The target is a thioesterase domain-containing protein from Flavobacteriales.

Target sequence: MDTVKGLYDKFNNVDKGLDFELTVHGPGDIEYRTTIAEKHLSSPGVGHGAITAAMMDAVLGTTALTAVYDDGNLVSTVEFKVNYFKPTFLGDKLIGKGEIEFQGKSLICTSAKIFKEETGELVSKALGTFNIYPMEKRGLKKPVKTI

Starting minibinder: SSIVRLEYEEDDGDSTITVKGSVDKDKRTITVRRGLESSSDDIDAAAIQAMFDLSHFIVAILLKLLS

Computed backbone of the complex, before any changes:
């Protein structure tokens, strides 16, 4: 199992960053998509486990966010665990879906699954825990740049 | 047009966290790219955590643009 730290050592360059496309159907009902490309490979033709873990953070966190956003809240990651079942390969189209498992006053727990969209094959599952905090406590340290 | 693109950078120790996001209002989709750049050989867990939290905050901004 790859660690989150080990995964992000390989993303020490914004140009190597991960692109995830989000669709929101409603609170707690979201989908993320990405396609394994050459920059995502760990060996010839094989997708890096780091891609799956980064996608899981996005799925888990955004699922949590959409459940608390209307209440004026944001989330921050406490922890998550990823179980890997299948490798990914160049050209694989991945879809990630999340579910709310538990929501309290200050914590929310979500789960996520990533599938290969074309085959329906389950790639991985994850479980994550997030702090809930008021949106106004998160400030911007710099202006957001529009481009 | 219907596409808005944002970029935000934040320093966290020896690292610079960058999140680039876009929203397509017609398709109602959001795309997010996130990464780190570090001047040191090691990237600590705190920088990775900060990148996760920043990306969630930027997603919240992008969601407001859809509404």
């Amino acid at each position: 199992m790859d660690t989150v730290k080990g995964l992000y050592d390989k993303f020490n360059n914004v140009d190597k960053g991960l692109d995830f496309e989000l669709t929101v159907h409603g609170p707690g009902d979201i989908e993320y998509r990405t396609t394994i490309a050459e920059k995502h490979l760990s060996s010839p033709g094989v997708g890096h486990g780091a891609i799956t873990a980064a996608m899981m953070d996005a799925v888990l966190g955004t699922t949590a966010l959409t459940a608390v956003y209307d209440d004026g809240n944001l989330v921050s990651t406490v922890e998550f665990k990823v179980n890997y079942f299948k490798p990914t390969f160049l050209g694989d189209k991945l879809i990630g879906k999340g579910e709310i498992e538990f929501q309290g006053k200050s914590l929310i727990c979500t789960s996520a699954k990533i599938f290969k969209e074309e085959t329906g094959e389950l790639v991985s599952k994850a479980l994550g825990t997030f702090n809930i905090y008021p949106m106004e406590k998160r400030g911007l340290k710099k202006p957001v740049k529009t481009i | 047009s219907s596409i808005v693109r944002l970029e935000y950078e934040e320093d966290d120790g020896d690292s610079t966290i960058t999140v680039k996001g876009s929203v397509d209002k017609d398709k109602r989709t959001i795309t997010v790219r996130r990464g780190l750049e570090s001047s040191s050989d090691d990237i600590d867990a705190a920088a990775i955590q900060a990148m996760f939290d920043l990306s969630h905050f930027i997603v919240a901004i992008l969601l407001k643009l859809l509404s």

Every structure and binding outcome here is a computed prediction, with no experimental measurement behind it.

## Mutant 1: positions 30 and 34

After Ile30→Gln/Arg34→Lys, the binder is predicted to lose affinity relative to the reference, meaning the best design so far, here the starting one. Both residues lie on the binder's third strand. Ile30 pairs backbones with target Leu22 and packs against it, while Arg34 forms a salt bridge with target Asp57. The mutant has no reliable docked structure, and either edit could be responsible.

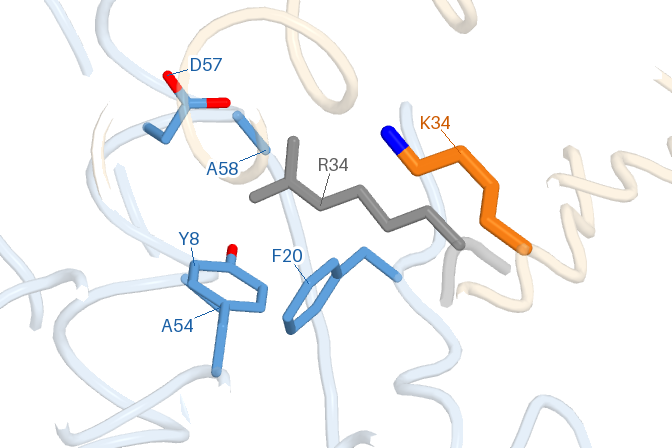
Arg34→Lys overlaid on the reference pose near target Ala54 and Asp57, with the old side chain gray, the new one orange and target residues blue. Here and below, any dashes link polar atoms that lie close in one sampled model; the text goes by what most predictions agree on, which may be fewer bonds.

## Mutant 2: positions 11 and 56

Asp11→Glu/His56→Arg is likely to be highly detrimental to binding. In the reference, binder Asp11 pairs its charge with target Lys142, and His56, on the binder's helix, rests against target Asp57, Gly61 and Val75. The mutant cannot be placed with confidence. A long, charged arginine may suit that enclosed site poorly, though the two edits are not separated.

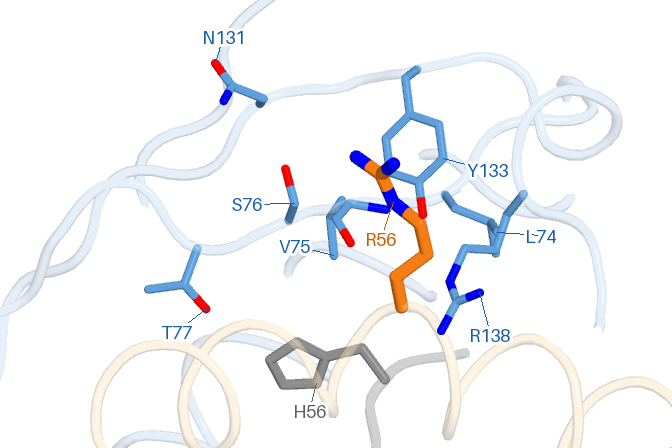
His56→Arg overlaid on the reference pose, with target Leu74, Val75, Ser76 and Thr77.

## Mutant 3: positions 33 and 63

In the model, Arg33→Lys/Leu63→Lys renders the binder much less sticky toward the target. Binder Arg33 forms a salt bridge with target Asp19, and the helical Leu63 touches target Leu65. No dependable pose emerges. Lysine preserves the charge at 33 but brings a new one to a hydrophobic contact at 63, which looks the harsher change.

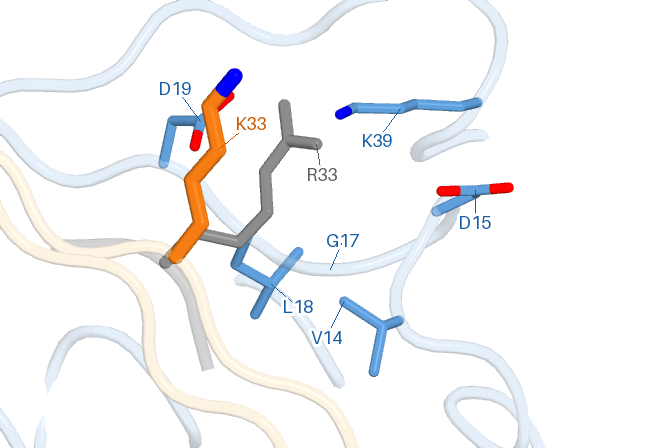
Arg33→Lys overlaid on the reference pose near target Gly17, Leu18 and Asp19.

## Mutant 4: position 59

Introducing Val59→Ala lowers the binder's predicted affinity. Val59 sits on the binder's helix against target Leu65, and the mutant's placement is uncertain. Alanine lacks valine's two methyl branches, so it probably leaves a gap in the hydrophobic packing.

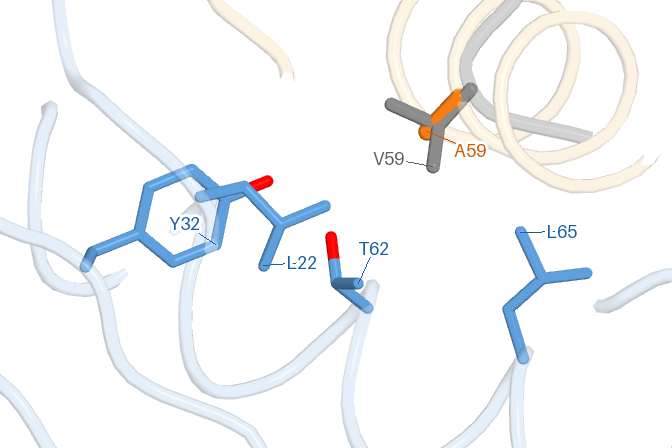
Val59→Ala with target Leu22, Tyr32, Thr62 and Leu65.

## Mutant 5: position 32

Val32→Trp likely makes the binder far looser than the reference. Binder Val32 hydrogen-bonds to target Phe20, backbone to backbone, and the mutant yields no trustworthy complex. Tryptophan has the same backbone groups, so the probable trouble is bulk: its double ring may keep the strands from closing together.

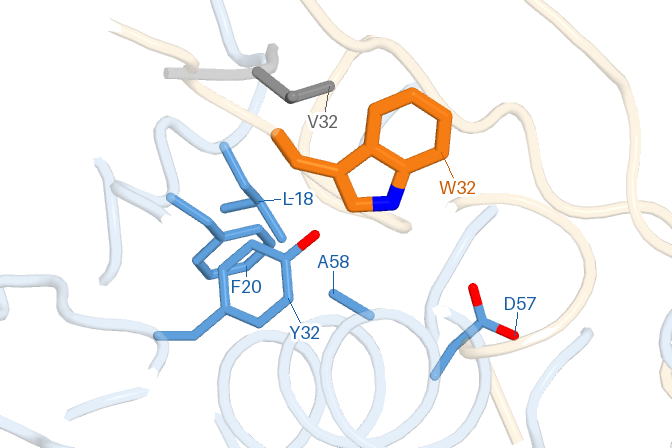
Val32→Trp overlaid on the reference pose near target Leu18, Phe20 and Tyr32.

## Mutant 6: position 56

The His56→Phe mutant shows improved binding in the prediction and becomes the reference. Like histidine, phenylalanine touches target Gly61 and Val75, but it gives up target Asp57 and reaches target Phe130. A nonpolar ring seems to suit these neighbours better than a polar one. The gain comes even though binder Arg34 loses its salt bridge to target Asp57.

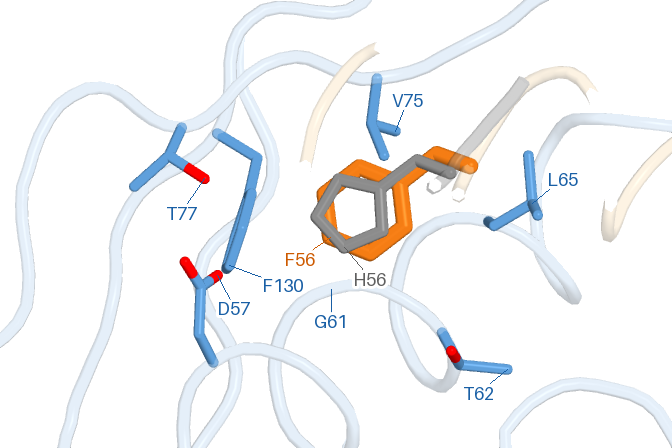
His56→Phe with target Asp57, Gly61, Val75 and Phe130.

## Mutant 7: position 63

After Leu63→Glu, the binder is expected to lose a great deal of affinity. In the current reference, Leu63 nestles among target Val24, Leu65 and Tyr69; with glutamate, no convincing pose is found. Burying a carboxylate there would strip it of water without supplying an opposite charge. Together with mutant 3, this suggests that the patch rejects charge of either sign.

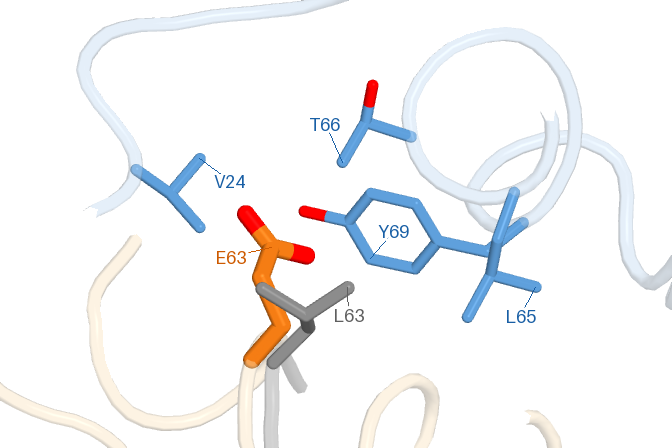
Leu63→Glu overlaid on the reference pose, with target Val24, Leu65, Thr66 and Tyr69.

## Mutant 8: positions 33 and 34

Arg33→Tyr/Arg34→Met is likely beneficial for binding, and both edits are carried forward. Binder Tyr33 still touches target Gly17 but forfeits the salt bridge to target Asp19. Binder Met34 keeps the backbone pairing with target Leu18 and adds packing against target Phe20. Since Arg34 had already lost its acidic partner, a neutral, flexible chain may fit better, but this pair cannot tell us which edit helps.

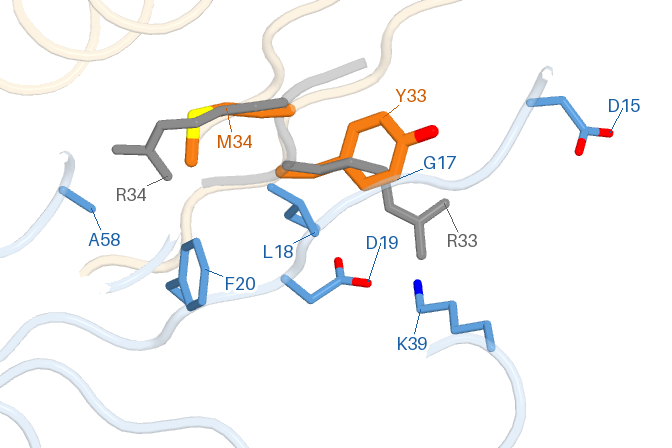
Arg33→Tyr/Arg34→Met with target Gly17, Leu18, Asp19 and Phe20.

## Mutant 9: positions 8 and 32

Tyr8→Leu/Val32→Ile renders the binder stickier in the model, giving a new reference. On the binder's first strand, Leu8 retains tyrosine's packing against target Leu140 and Val144 but drops its contacts with target residues 141–143. Nearby, binder Glu9 and Asp11 now engage target Lys142, perhaps because the strand settles differently. Binder Ile32, only slightly larger than valine, preserves the pairing with target Phe20. The credit cannot be divided between the edits.

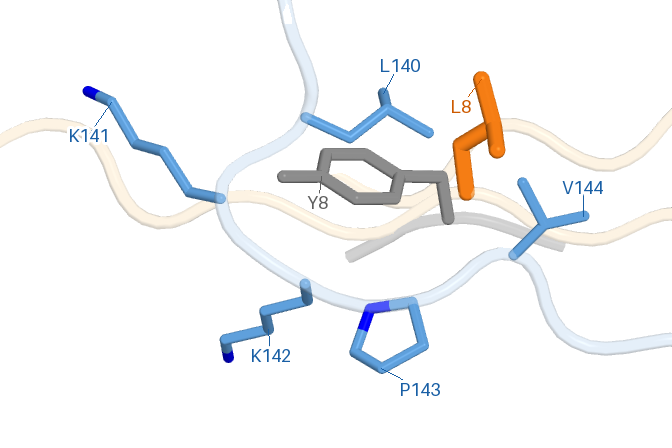
Tyr8→Leu beside the target stretch from Leu140 to Val144.

## Mutant 10: positions 10 and 30

Introducing Glu10→Arg/Ile30→Asn sharply lowers predicted affinity, and the docking becomes unreliable. Binder Glu10 forms a salt bridge with target Arg138, so arginine would exchange attraction for repulsion. At binder position 30, asparagine is polar and a poorer strand former than the isoleucine lying against target Leu22. Either change could account for the loss.

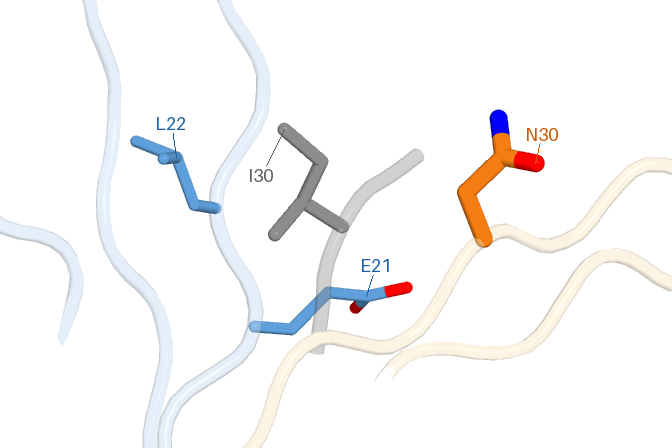
Ile30→Asn overlaid on the reference pose, with target Glu21 and Leu22.

## Mutant 11: positions 7 and 60

Glu7→Phe/Ala60→Val likely makes the binder looser. Binder Phe7 keeps glutamate's contacts with target Lys145 and Ile147. On the binder's helix, Val60 extends beyond target Leu65 to target Tyr69, Leu74 and Met135, but binder Asp53 and Phe57 lose touch with target Ser76 and Met135, respectively. Valine may be propping the helix away. Added contacts at one position do not guarantee a better interface.

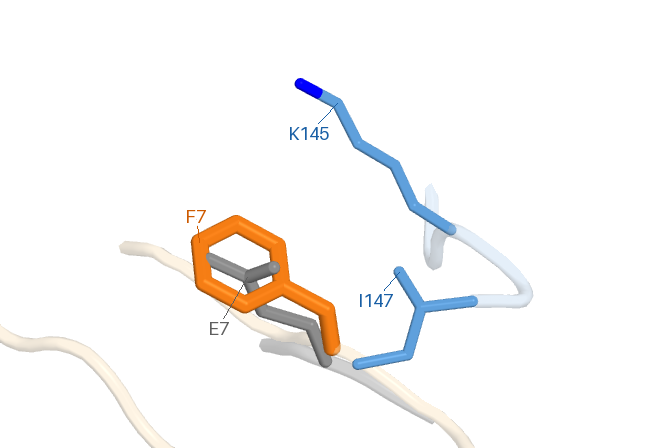
Glu7→Phe with target Lys145 and Ile147.

## Mutant 12: position 5

The Arg5→Glu mutant shows reduced binding in the prediction. On the binder's first strand, both residues pair backbones with target Ile147 and pack against it, so the contacts do not explain the loss. One possibility is that another negative charge is unfavorable on an already acidic strand.

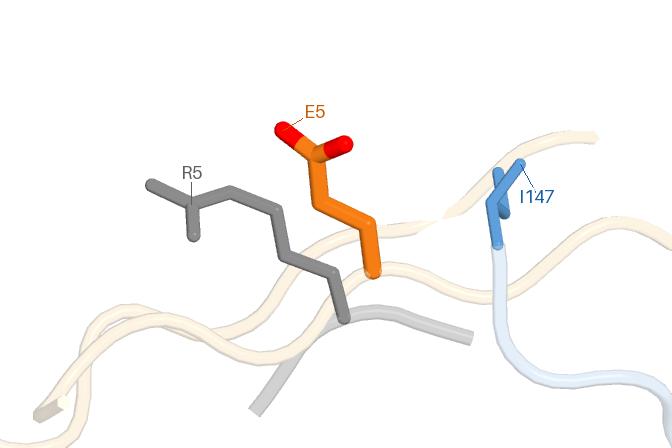
Arg5→Glu beside target Ile147.

## Mutant 13: position 33

After Tyr33→Arg, the binder is predicted to gain affinity, and the edit is kept. Tyrosine touches only target Gly17. The restored arginine hydrogen-bonds to the backbone of target Asp15 and Gly17, packs against target Val14 and recovers the salt bridge to target Asp19. Binder Lys20 also pairs with target Asp15. This acidic loop appears to welcome positive charge, which hints that Met34 supplied the gain in mutant 8.

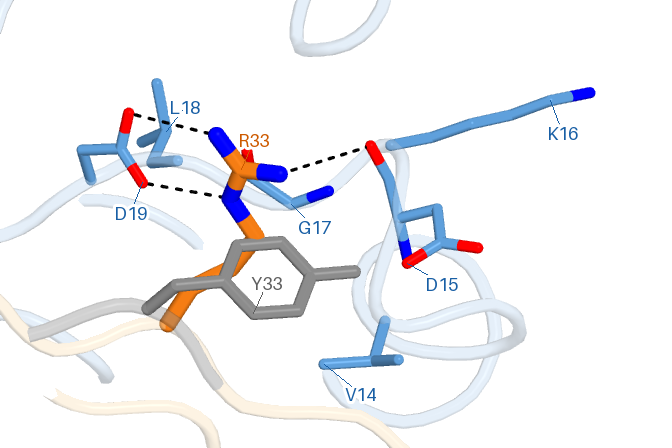
Tyr33→Arg beside the target loop from Val14 to Asp19.

## Mutant 14: positions 28 and 67

Arg28→Val/Ser67→Asn is likely to be very detrimental to binding, and no credible complex results. In the reference, binder Arg28 only grazes target Leu22, and the terminal Ser67 has no lasting contact with the target. These contacts offer no explanation; an effect on the binder's own fold is possible.

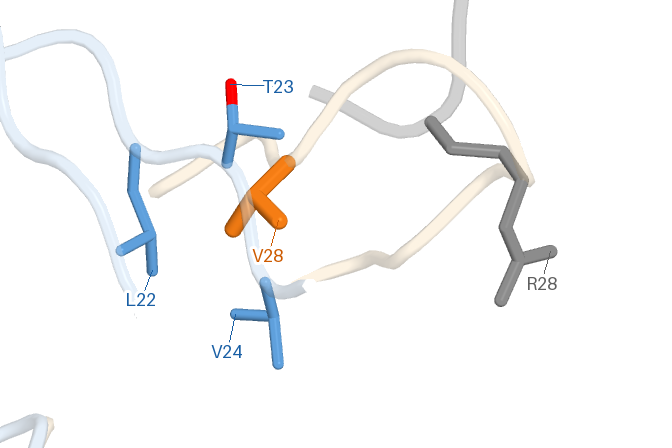
Arg28→Val overlaid on the reference pose, with target Leu22, Thr23 and Val24.

## Mutant 15: positions 28 and 43

Arg28→Val/Ile43→Val renders the modelled binder far less sticky, again with no secure placement. Ile43, in a binder loop, packs against target Val4 and Lys5, and the shorter valine may reach them less well. Arg28→Val is shared with the previous mutant, which makes it a suspect, although it is never tested alone.

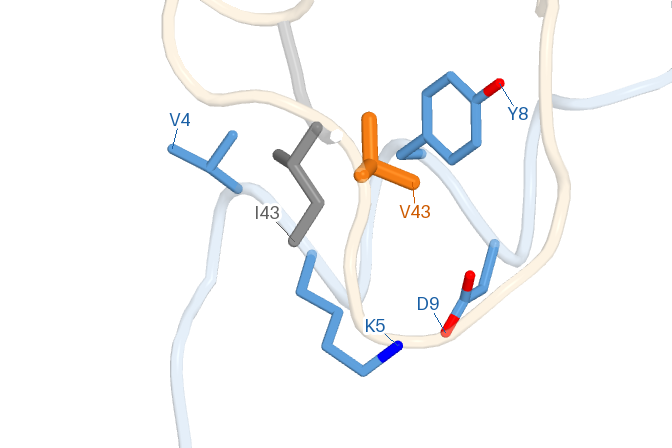
Ile43→Val overlaid on the reference pose, with target Val4, Lys5, Tyr8 and Asp9.

## Mutant 16: positions 63 and 64

Introducing Leu63→Met/Lys64→Leu greatly lowers the expected affinity. Binder Met63 retains target Val24 and Tyr69 and adds target Leu65 and Thr66. Binder Leu64 still touches target Tyr69 but loses the backbone hydrogen bond to it and the packing against target Met135. The visible local losses are at 64, though methionine could also be displacing the end of the helix.

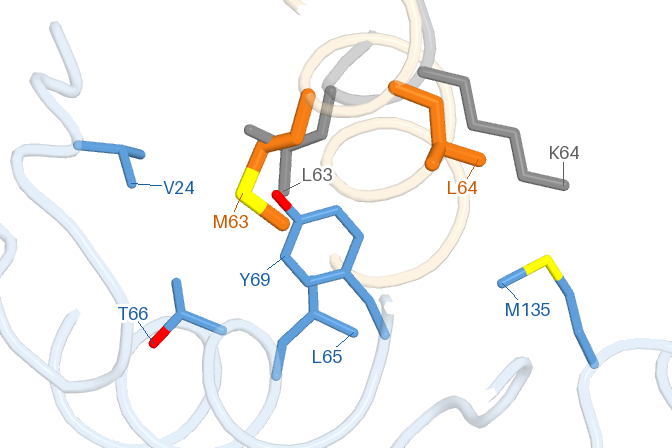
Leu63→Met/Lys64→Leu with target Val24, Leu65, Tyr69 and Met135.

## Mutant 17: positions 8 and 64

Leu8→Ile/Lys64→Glu likely makes the binder much looser. Binder Ile8 fails to hold leucine's contacts with target Leu140 and Val144, perhaps because it branches closer to the backbone, and binder Arg5, Glu7 and Glu9 also shed packing. Binder Glu64 touches target Tyr69 and Pro143 but loses target Met135 and the hydrogen bond to Tyr69. Both sites are disturbed, so neither takes sole blame.

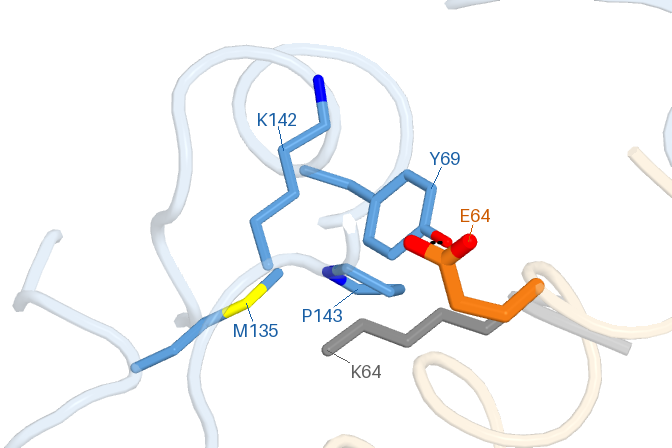
Lys64→Glu with target Tyr69, Met135, Lys142 and Pro143.

## Mutant 18: positions 5 and 8

The Arg5→Asn/Leu8→Phe mutant shows greatly reduced binding in the prediction. Binder Asn5 loses the backbone pairing with target Ile147, Phe8 makes no persistent contact, and the salt bridge from binder Asp11 to target Lys142 disappears. The first strand seems to peel away from the target's tail. Tyrosine does pack at position 8 in earlier designs, so ring size alone is an unlikely explanation.

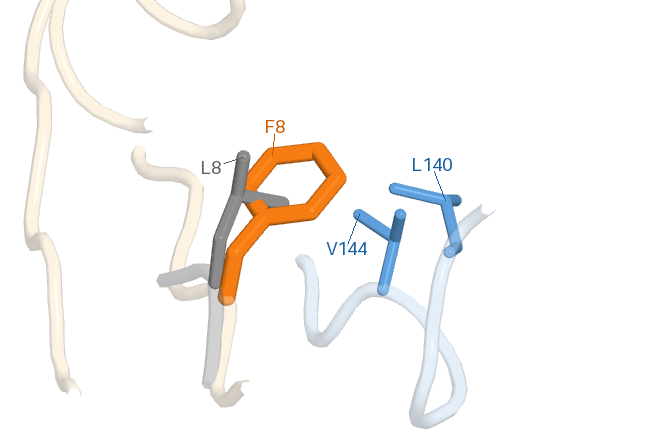
Leu8→Phe with target Leu140 and Val144.

## What the predictions favor

The best design is mutant 13, which differs from the start by Tyr8→Leu/Val32→Ile/Arg34→Met/His56→Phe. It is predicted to bind far better than the starting design, with a confidently modelled interface.

Final sequence: SSIVRLELEEDDGDSTITVKGSVDKDKRTITIRMGLESSSDDIDAAAIQAMFDLSFFIVAILLKLLS

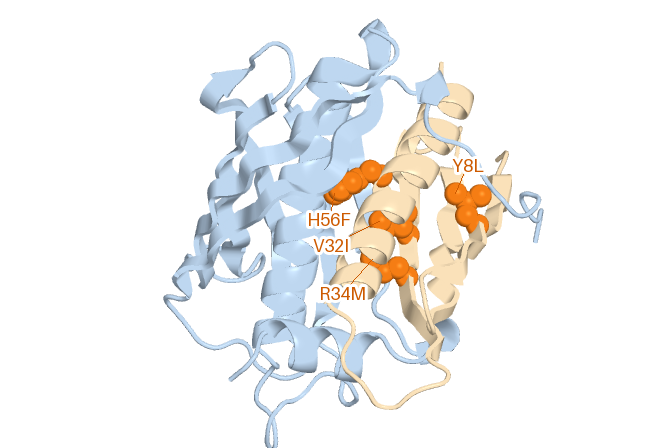
The whole final complex, with the target pale blue, the binder pale orange and side chains that differ from the start as orange spheres.

The predictions favor a binder that lays a nonpolar helix face against the target and pairs a strand on either side. On the helix, phenylalanine at 56 suits target Gly61, Val75 and Phe130, while Val59 and Leu63 cover the patch formed by target Val24, Leu65 and Tyr69. The best design also keeps a small alanine at 60 and lysine at 64, beside target Tyr69 and Met135.

On the binder's third strand, the preference is for medium-sized hydrophobic residues: isoleucines at 30 and 32, paired with target Leu22 and Phe20, and methionine at 34, which ends up against target Phe11. Arginine at 33 complements the loop carrying target Asp15 and Asp19. On the first strand, Arg5 and Glu7 pair with the backbone of the target's tail, Leu8 meets target Leu140 and Val144, and the acids at 9–11 face target Arg138 and Lys142.

Single edits argue against great bulk at binder position 32, a smaller side chain at 59, and glutamate at 5 or 63. Paired edits suggest, less firmly, avoiding polar residues at 30, arginine at 10 or 56, and replacement of Leu8, Arg28 or Lys64.